# Editing a nanobody against bacterial DNA polymerase subunit beta

The target, bacterial DNA polymerase subunit beta (possibly a single domain): MNRHAIEKLLAAHRAELGALGVRALSVFGSVARNEAGPQSDVDLLVEFEGTADFDRYMDLKFYLEDLLGRRVDLVTRGALRPRLQQIVEREAVRVA

The starting nanobody, numbered sequentially along its chain: EVQLVESGGGLVQAGGSLGLSCSASGLSPGYSLRGWYRQAPGKQREFVARINRVGTTDYADTVKGRFTISRDNAKNTVYLQMNSLKPEDTAVYYCSSSRYGRPDYWGQGTLVTVSS

Predicted structure:
Amino acid sequence: MNRHAIEKLLAAHRAELGALGVRALSVFGSVARNEAGPQSDVDLLVEFEGTADFDRYMDLKFYLEDLLGRRVDLVTRGALRPRLQQIVEREAVRVA
Amino acid sequence: EVQLVESGGGLVQAGGSLGLSCSASGLSPGYSLRGWYRQAPGKQREFVARINRVGTTDYADTVKGRFTISRDNAKNTVYLQMNSLKPEDTAVYYCSSSRYGRPDYWGQGTLVTVSS
């Protein structure tokens, strides 16, 4: 699944993402670079409305995996390690 | 009509093992999040485990390392393997299905009794 297909699918489900507490969702990694293979996981950066907790994170991860049919590496902004932060700053693309 | 049917409950000694299964029929494709909950006498129903379409799992802290959820999509069936059982695991176990978040559909429940 390429970046455009992911953007289109997530845009069609914006109301559901909002109900799950998503303020912003961005793709990074191989999908953002258009280098993803057919079996690649999807790297997503999320910013939640208000307080993020483990239950909201897991609900969103499960929803996104069901929606995309692929494993999702879901990362919050506060959990970015320094190397990943540099990658995100260079290549993240807002998709919702 | 949506039907979720549990089986595999029974009496087991502490430290023992028991496997539960839950078959489903009539579910719309969007109700792919499957789970197990349990309710002990006098207590509220509590989360045990869940599994999504791609096989990602989540467990309550009280069962991590002892319980394993799995699914067979061809049979529309989810399983709960319970190992190292304790008396506090005694409860009626319910399987569930949901689109996301809270369960929308429930089975009838199957009783698990763990004796000391």
């Amino acid at each position: 699944m390429n970046r455009h297909a992911i953007e289109k699918l997530l845009a069609a489900h914006r109301a559901e993402l909002g109900a799950l507490g998503v303020r912003a969702l961005s793709v990074f990694g191989s999908v953002a670079r258009n280098e993803a293979g057919p079996q690649s996981d999807v790297d997503l950066l999320v910013e939640f409305e208000g307080t993020a907790d483990f239950d909201r994170y897991m609900d969103l991860k499960f929803y996104l995996e069901d929606l995309l049919g692929r494993r999702v590496d879901l990362v919050t902004r506060g959990a970015l390690r320094p190397r990943l932060q540099q990658i995100v700053e260079r290549e993240a693309v807002r998709v919702a | 009509e949506v039907q979720l049917v549990e089986s595999g409950g029974g009496l087991v000694q502490a430290g023992g093992s028991l496997g539960l299964s839950c078959s489903a029929s009539g579910l719309s494709p969007g109700y792919s999040l499957r789970g197990w909950y349990r309710q002990a006498p006098g207590k509220q129903r509590e989360f045990v485990a869940r599994i999504n379409r791609v096989g990602t799992t989540d467990y309550a802290d009280t069962v991590k390392g002892r319980f394993t959820i799995s699914r067979d999509n061809a049979k529309n069936t989810v399983y709960l393997q319970m190992n190292s059982l304790k008396p506090e695991d005694t409860a009626v176990y319910y399987c569930s299905s949901s689109r996301y978040g809270r369960p929308d559909y429930w089975g009838q429940g199957t009783l698990v009794t763990v004796s000391s």

All structures and outcomes here were computed rather than measured, and real binding may differ.

## Step 1: Arginine 50 to lysine and aspartate 58 to leucine

In the binder's CDR2 loop, Arg50 formed a salt bridge with target Asp59 and leaned on Phe62, while Asp58 touched target Met58 and Phe62. The pair of edits came out ahead in the prediction, and the variant became the incumbent, the design on which further edits were made.

Lys50 kept the arginine's contacts, and Leu58 lay against target Phe54 and Phe62. A hydrocarbon side chain probably suited those rings better than a carboxylate, although this step alone could not apportion the credit.

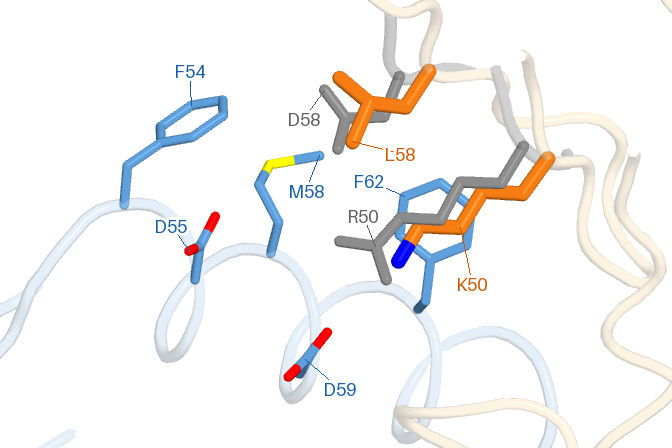
Arginine 50 to lysine and aspartate 58 to leucine, with old side chains in gray, new ones in orange, and target residues including Phe54, Asp59 and Phe62 in blue. Here and below, any dashes link polar atoms that lie close in one sampled model; some don't hold up in repeat predictions, and the text doesn't count them.

## Step 2: Asparagine 52 to tyrosine and tyrosine 100 to arginine

Asn52 in CDR2 hydrogen-bonded to target Glu65 and touched Phe62 and Asp66; Tyr100 in CDR3 rested on target Glu16, Leu20 and Tyr63. Together the edits were predicted to impair binding and were dropped.

The binder shifted its pose. Tyr52 met target Phe62 and Tyr63 and hydrogen-bonded to Asp66, while Arg100 touched Phe62. Either edit could have caused the rearrangement.

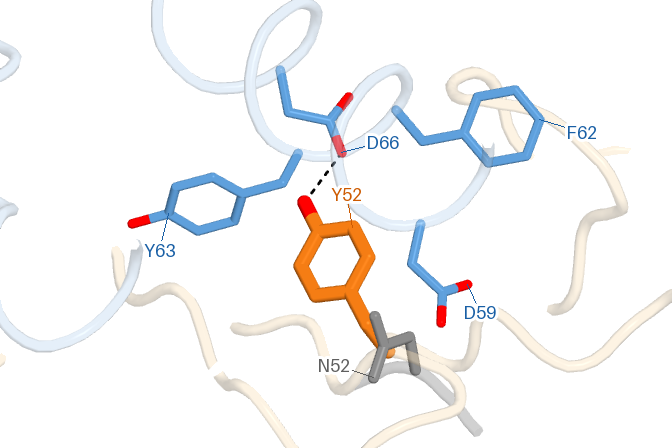
Asparagine 52 to tyrosine near target Phe62, Tyr63 and Asp66, with the old binder superimposed on the new pose.

## Step 3: Serine 32 to aspartate and threonine 56 to valine

Ser32 in CDR1 hydrogen-bonded to target Asp66. Thr56 in CDR2 touched target Phe62 and hydrogen-bonded to Glu65 and Arg71. The predicted effect was negative, so the incumbent stayed.

In an altered pose, Asp32 had no lasting partner and Val56 lay against target Glu16, Ala19, Leu20 and Tyr63. Repulsion from target Asp66 and loss of the threonine hydroxyl were both plausible causes.

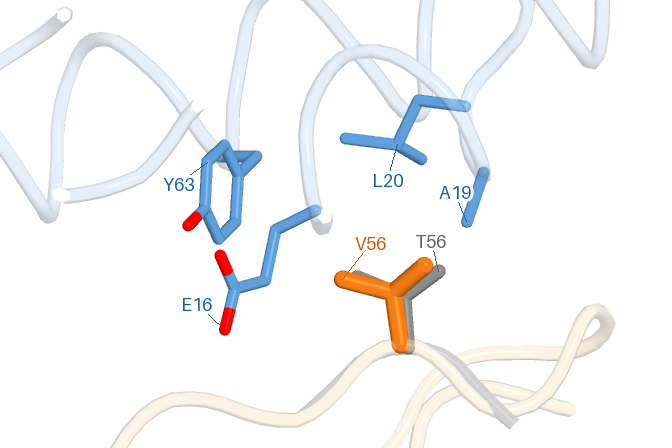
Threonine 56 to valine near target Glu16, Ala19, Leu20 and Tyr63, with the old binder superimposed on the new pose.

## Step 4: Asparagine 52 to leucine

Binder Asn52 sat against target Phe62 and Asp66, hydrogen-bonded to Glu65. The leucine variant was predicted to bind far more weakly and was discarded.

It could not be placed reliably on the target. Leucine is close to asparagine in size but lacks its amide, suggesting that polar bonding mattered here.

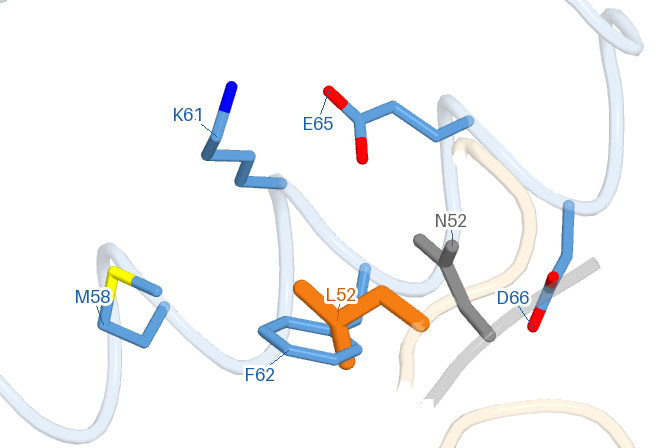
Asparagine 52 to leucine, overlaid on the earlier pose near target Phe62, Glu65 and Asp66.

## Step 5: Serine 32 to asparagine

This edit replaced the binder hydroxyl that hydrogen-bonded to target Asp66. It was predicted to improve binding and joined the incumbent.

Asn32 only grazed target Asp66, so the contacts did not explain the gain.

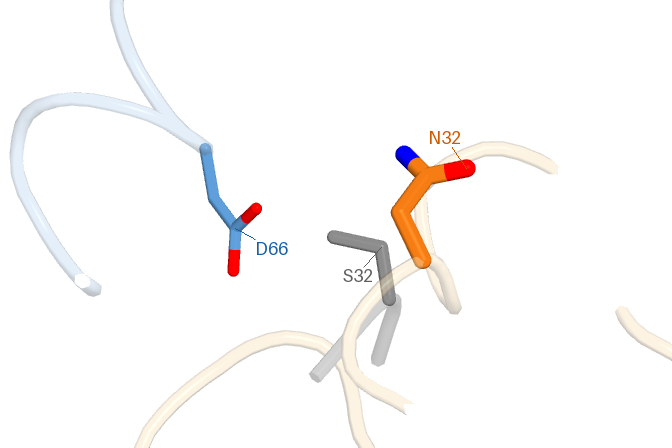
Serine 32 to asparagine beside target Asp66.

## Step 6: Glycine 55 to glutamate

Gly55 in CDR2 made only glancing contact with target Arg71. Predicted binding was essentially unchanged, and glycine was retained.

Glu55 found no consistent partner on the target, which probably explained why the added charge mattered so little.

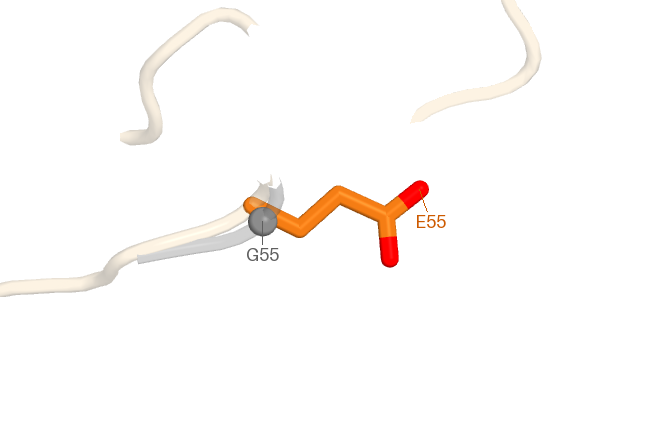
Glycine 55 to glutamate, with no target residue near enough to draw.

## Step 7: Valine 54 to arginine

Val54 in CDR2 nestled against target Glu65 and the loop residues Gly69 and Arg70. Arginine came out far behind in the prediction and was not kept.

No dependable pose emerged. The long, positive side chain may have been hard to accommodate near target Arg70 and Arg71, which carry the same charge.

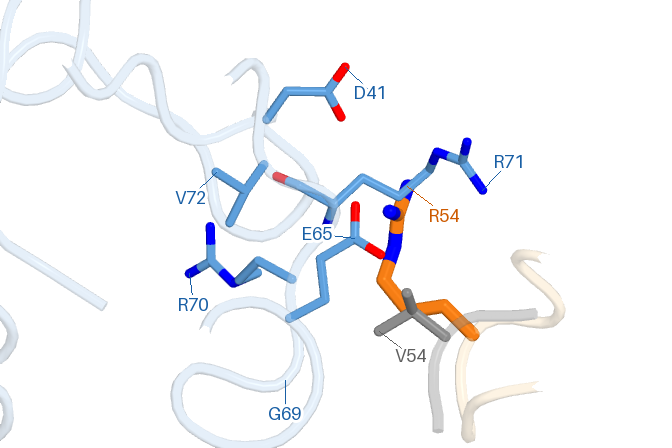
Valine 54 to arginine, overlaid on the earlier pose near target Glu65, Gly69, Arg70 and Arg71.

## Step 8: Valine 54 to serine and tyrosine 100 to glycine

Binder Val54 touched target Glu65, Gly69 and Arg70, while binder Tyr100 lay against target Glu16 and Tyr63. The combination was predicted to diminish binding sharply, and the incumbent stood.

The variant's placement was uncertain. Both edits removed packing surface, a likely cost, but their separate shares could not be told apart.

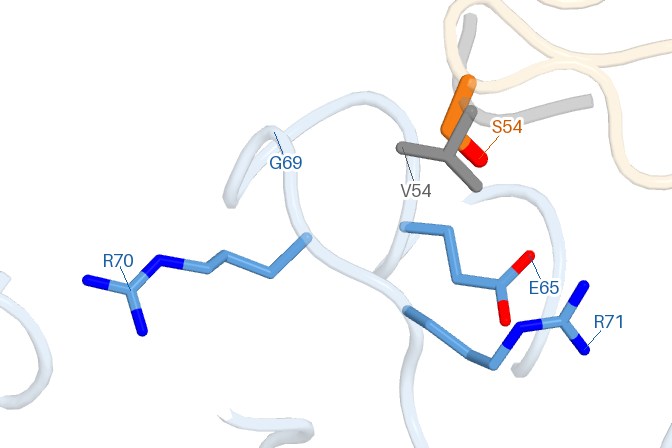
Valine 54 to serine with target Glu65, Gly69, Arg70 and Arg71.

## Step 9: Tyrosine 100 to leucine

Binder Tyr100, which rested on target Glu16 and Tyr63, was now edited alone. The variant was predicted to bind more tightly and became the incumbent.

Leu100 kept those partners and also reached target Leu20, which the tyrosine had touched in earlier designs. A compact, branched side chain may have fitted this helical surface better than a flat ring.

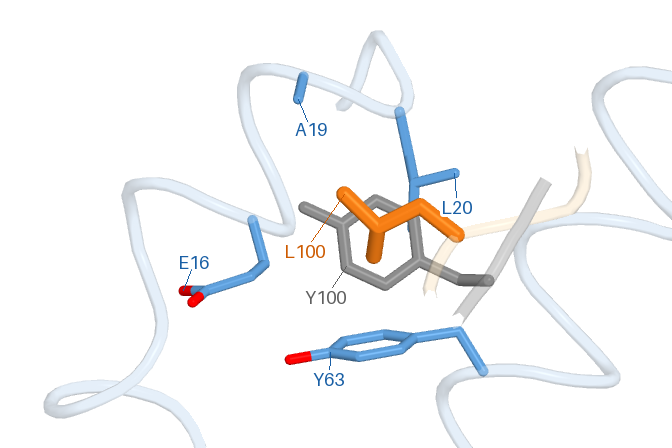
Tyrosine 100 to leucine near target Glu16, Leu20 and Tyr63, with the old binder superimposed on the new pose.

## Step 10: Leucine 58 to phenylalanine

Binder Leu58 lay against the rings of target Phe54 and Phe62. Phenylalanine came out behind in the prediction, so leucine remained.

Phe58 preserved both contacts and added target Met58. Touching more residues did not help, perhaps because the larger, rigid ring fitted less comfortably.

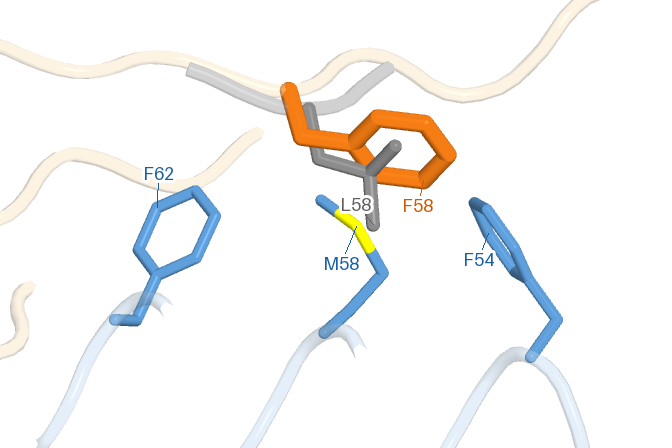
Leucine 58 to phenylalanine with target Phe54, Met58 and Phe62.

## Step 11: Glycine 55 to alanine

Binder Gly55 just brushed target Arg71. The predicted effect of adding a methyl group was neutral, and the edit was not carried forward.

Ala55 made the same faint contact. Like glutamate before it, alanine suggested that this position lay at the margin of the interface.

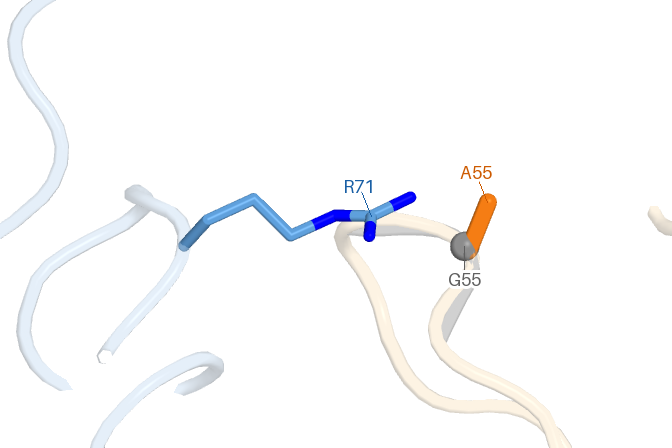
Glycine 55 to alanine beside target Arg71.

## Step 12: Threonine 56 to tryptophan

In the incumbent, Thr56 touched target Phe62 and hydrogen-bonded to Glu65. Tryptophan was predicted to impair binding severely and was rejected.

There was no trustworthy pose to inspect. The edit added bulk and, like the earlier valine, removed the hydroxyl, consistent with a preference for a small hydrogen-bond donor.

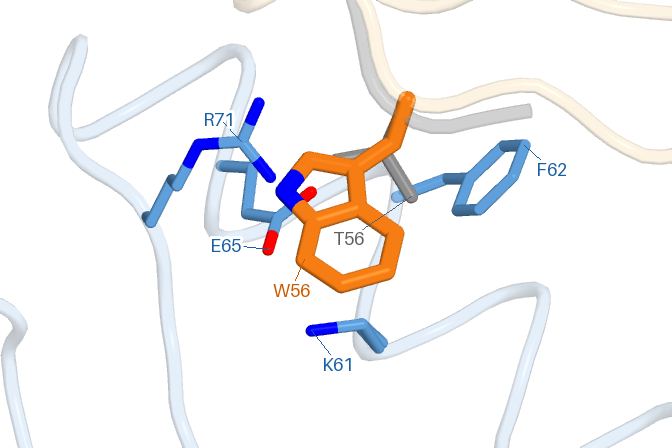
Threonine 56 to tryptophan with target Lys61, Phe62, Glu65 and Arg71.

## Step 13: Leucine 58 to aspartate

This edit restored the binder's starting residue where Leu58 touched target Phe54 and Phe62. The predicted effect was strongly negative, and leucine stayed.

Asp58 touched only target Phe62. Losing Phe54 and placing a charge against a nonpolar surface probably both hurt. The reversal isolated the value of Leu58, whereas the lysine edit from step 1 remained untested on its own.

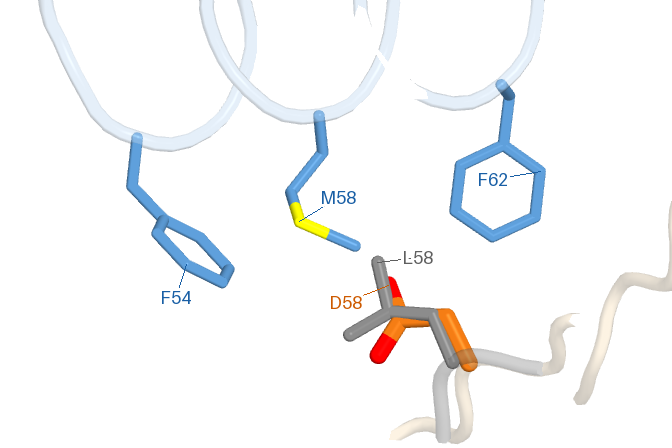
Leucine 58 to aspartate with target Phe54, Met58 and Phe62.

## Step 14: Asparagine 52 to methionine and leucine 58 to isoleucine

Binder Asn52 touched target Phe62 and Asp66 and hydrogen-bonded to Glu65 and the Phe62 backbone. Binder Leu58 contacted target Phe54 and Phe62. The variant came out far behind in the prediction and was set aside.

Its binding mode was unresolved. Loss of the amide echoed step 4, but isoleucine's different branching could also have contributed.

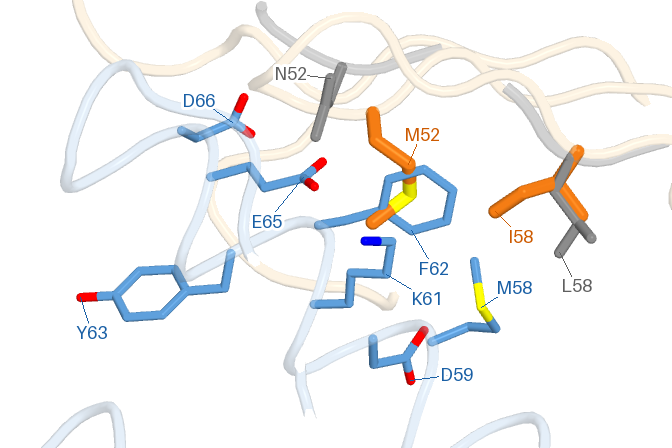
Asparagine 52 to methionine and leucine 58 to isoleucine, overlaid on the earlier pose near target Met58, Phe62, Glu65 and Asp66.

## Step 15: Valine 54 to leucine

Binder Val54 was tucked against target Glu65, Gly69 and Arg70. Leucine came out about level in the prediction, leaving the incumbent in place.

Leu54 kept those contacts and added a hydrogen bond from its backbone to target Arg71. Elsewhere, binder Leu58 gained target Met58, while binder Asn32 lost target Asp66. These changes may have offset one another.

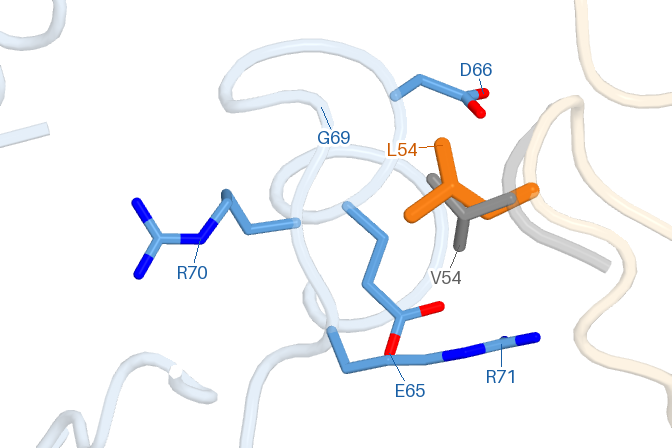
Valine 54 to leucine with target Glu65, Gly69, Arg70 and Arg71.

## Step 16: Leucine 58 to tryptophan

Binder Leu58 still sat against target Phe54 and Phe62. With tryptophan there, the nanobody was predicted to bind much more weakly, and the edit was dropped.

Trp58 touched target Phe54, Met58 and Phe62, but binder Asn52 lost its contact with target Asp66. The penalty grew from phenylalanine to tryptophan, suggesting that excess bulk disturbed the neighboring interface.

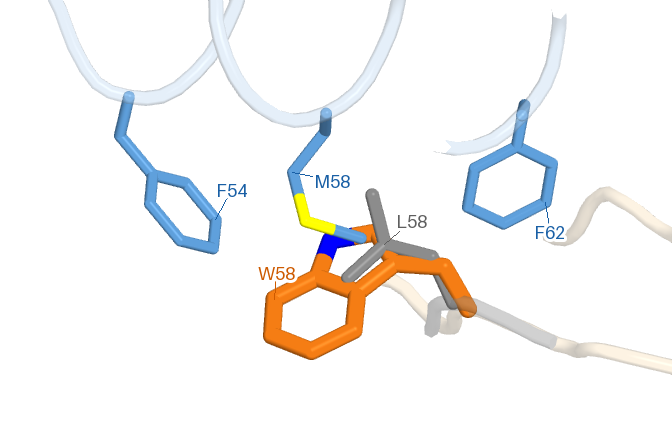
Leucine 58 to tryptophan with target Phe54, Met58 and Phe62.

## The final design

The best design was the incumbent from step 9: EVQLVESGGGLVQAGGSLGLSCSASGLSPGYNLRGWYRQAPGKQREFVAKINRVGTTLYADTVKGRFTISRDNAKNTVYLQMNSLKPEDTAVYYCSSSRLGRPDYWGQGTLVTVSS

It carried serine 32 to asparagine, arginine 50 to lysine, aspartate 58 to leucine and tyrosine 100 to leucine. It came out far ahead of the starting nanobody in the prediction, with a confidently modelled interface.

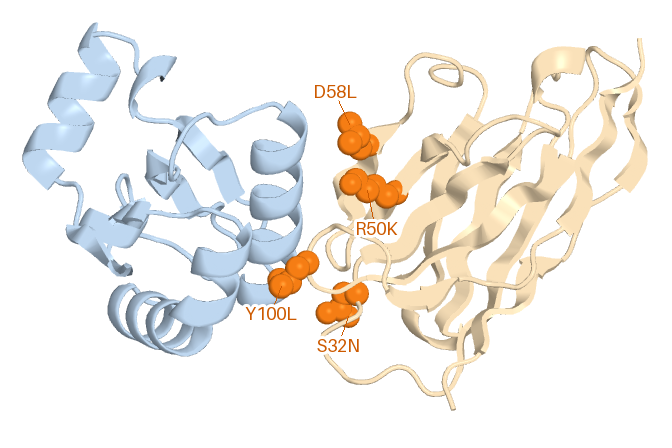
The final complex, with the target in pale blue, the binder in pale orange and side chains that differ from the start as orange spheres.

## What this target wants from a binder

The modelled interface centered on target Phe62, surrounded by binder Leu33, Lys50, Asn52, Thr56 and Leu58. The predictions favored medium-sized aliphatic side chains at binder position 58, against target Phe54 and Phe62, and at binder position 100, against target Glu16, Leu20 and Tyr63. Leucine did best at both, while valine and leucine served about equally at binder position 54.

They also favored compact hydrogen-bond donors, binder Asn52 and Thr56, facing target Glu65, and asparagine at binder position 32 beside target Asp66. Binder Lys50 and Arg99 formed salt bridges with target Asp59 and Glu16, respectively, and binder Arg53 hydrogen-bonded to target Asp66, although no step tested the need for these links. Binder position 55 tolerated both replacements tried.

In the binder, the predictions argued against aspartate or aromatic rings at 58, losing the amide at 52, arginine at 54 and tryptophan at 56. Overall, they favored matching each site's size and polarity over simply touching more of the target.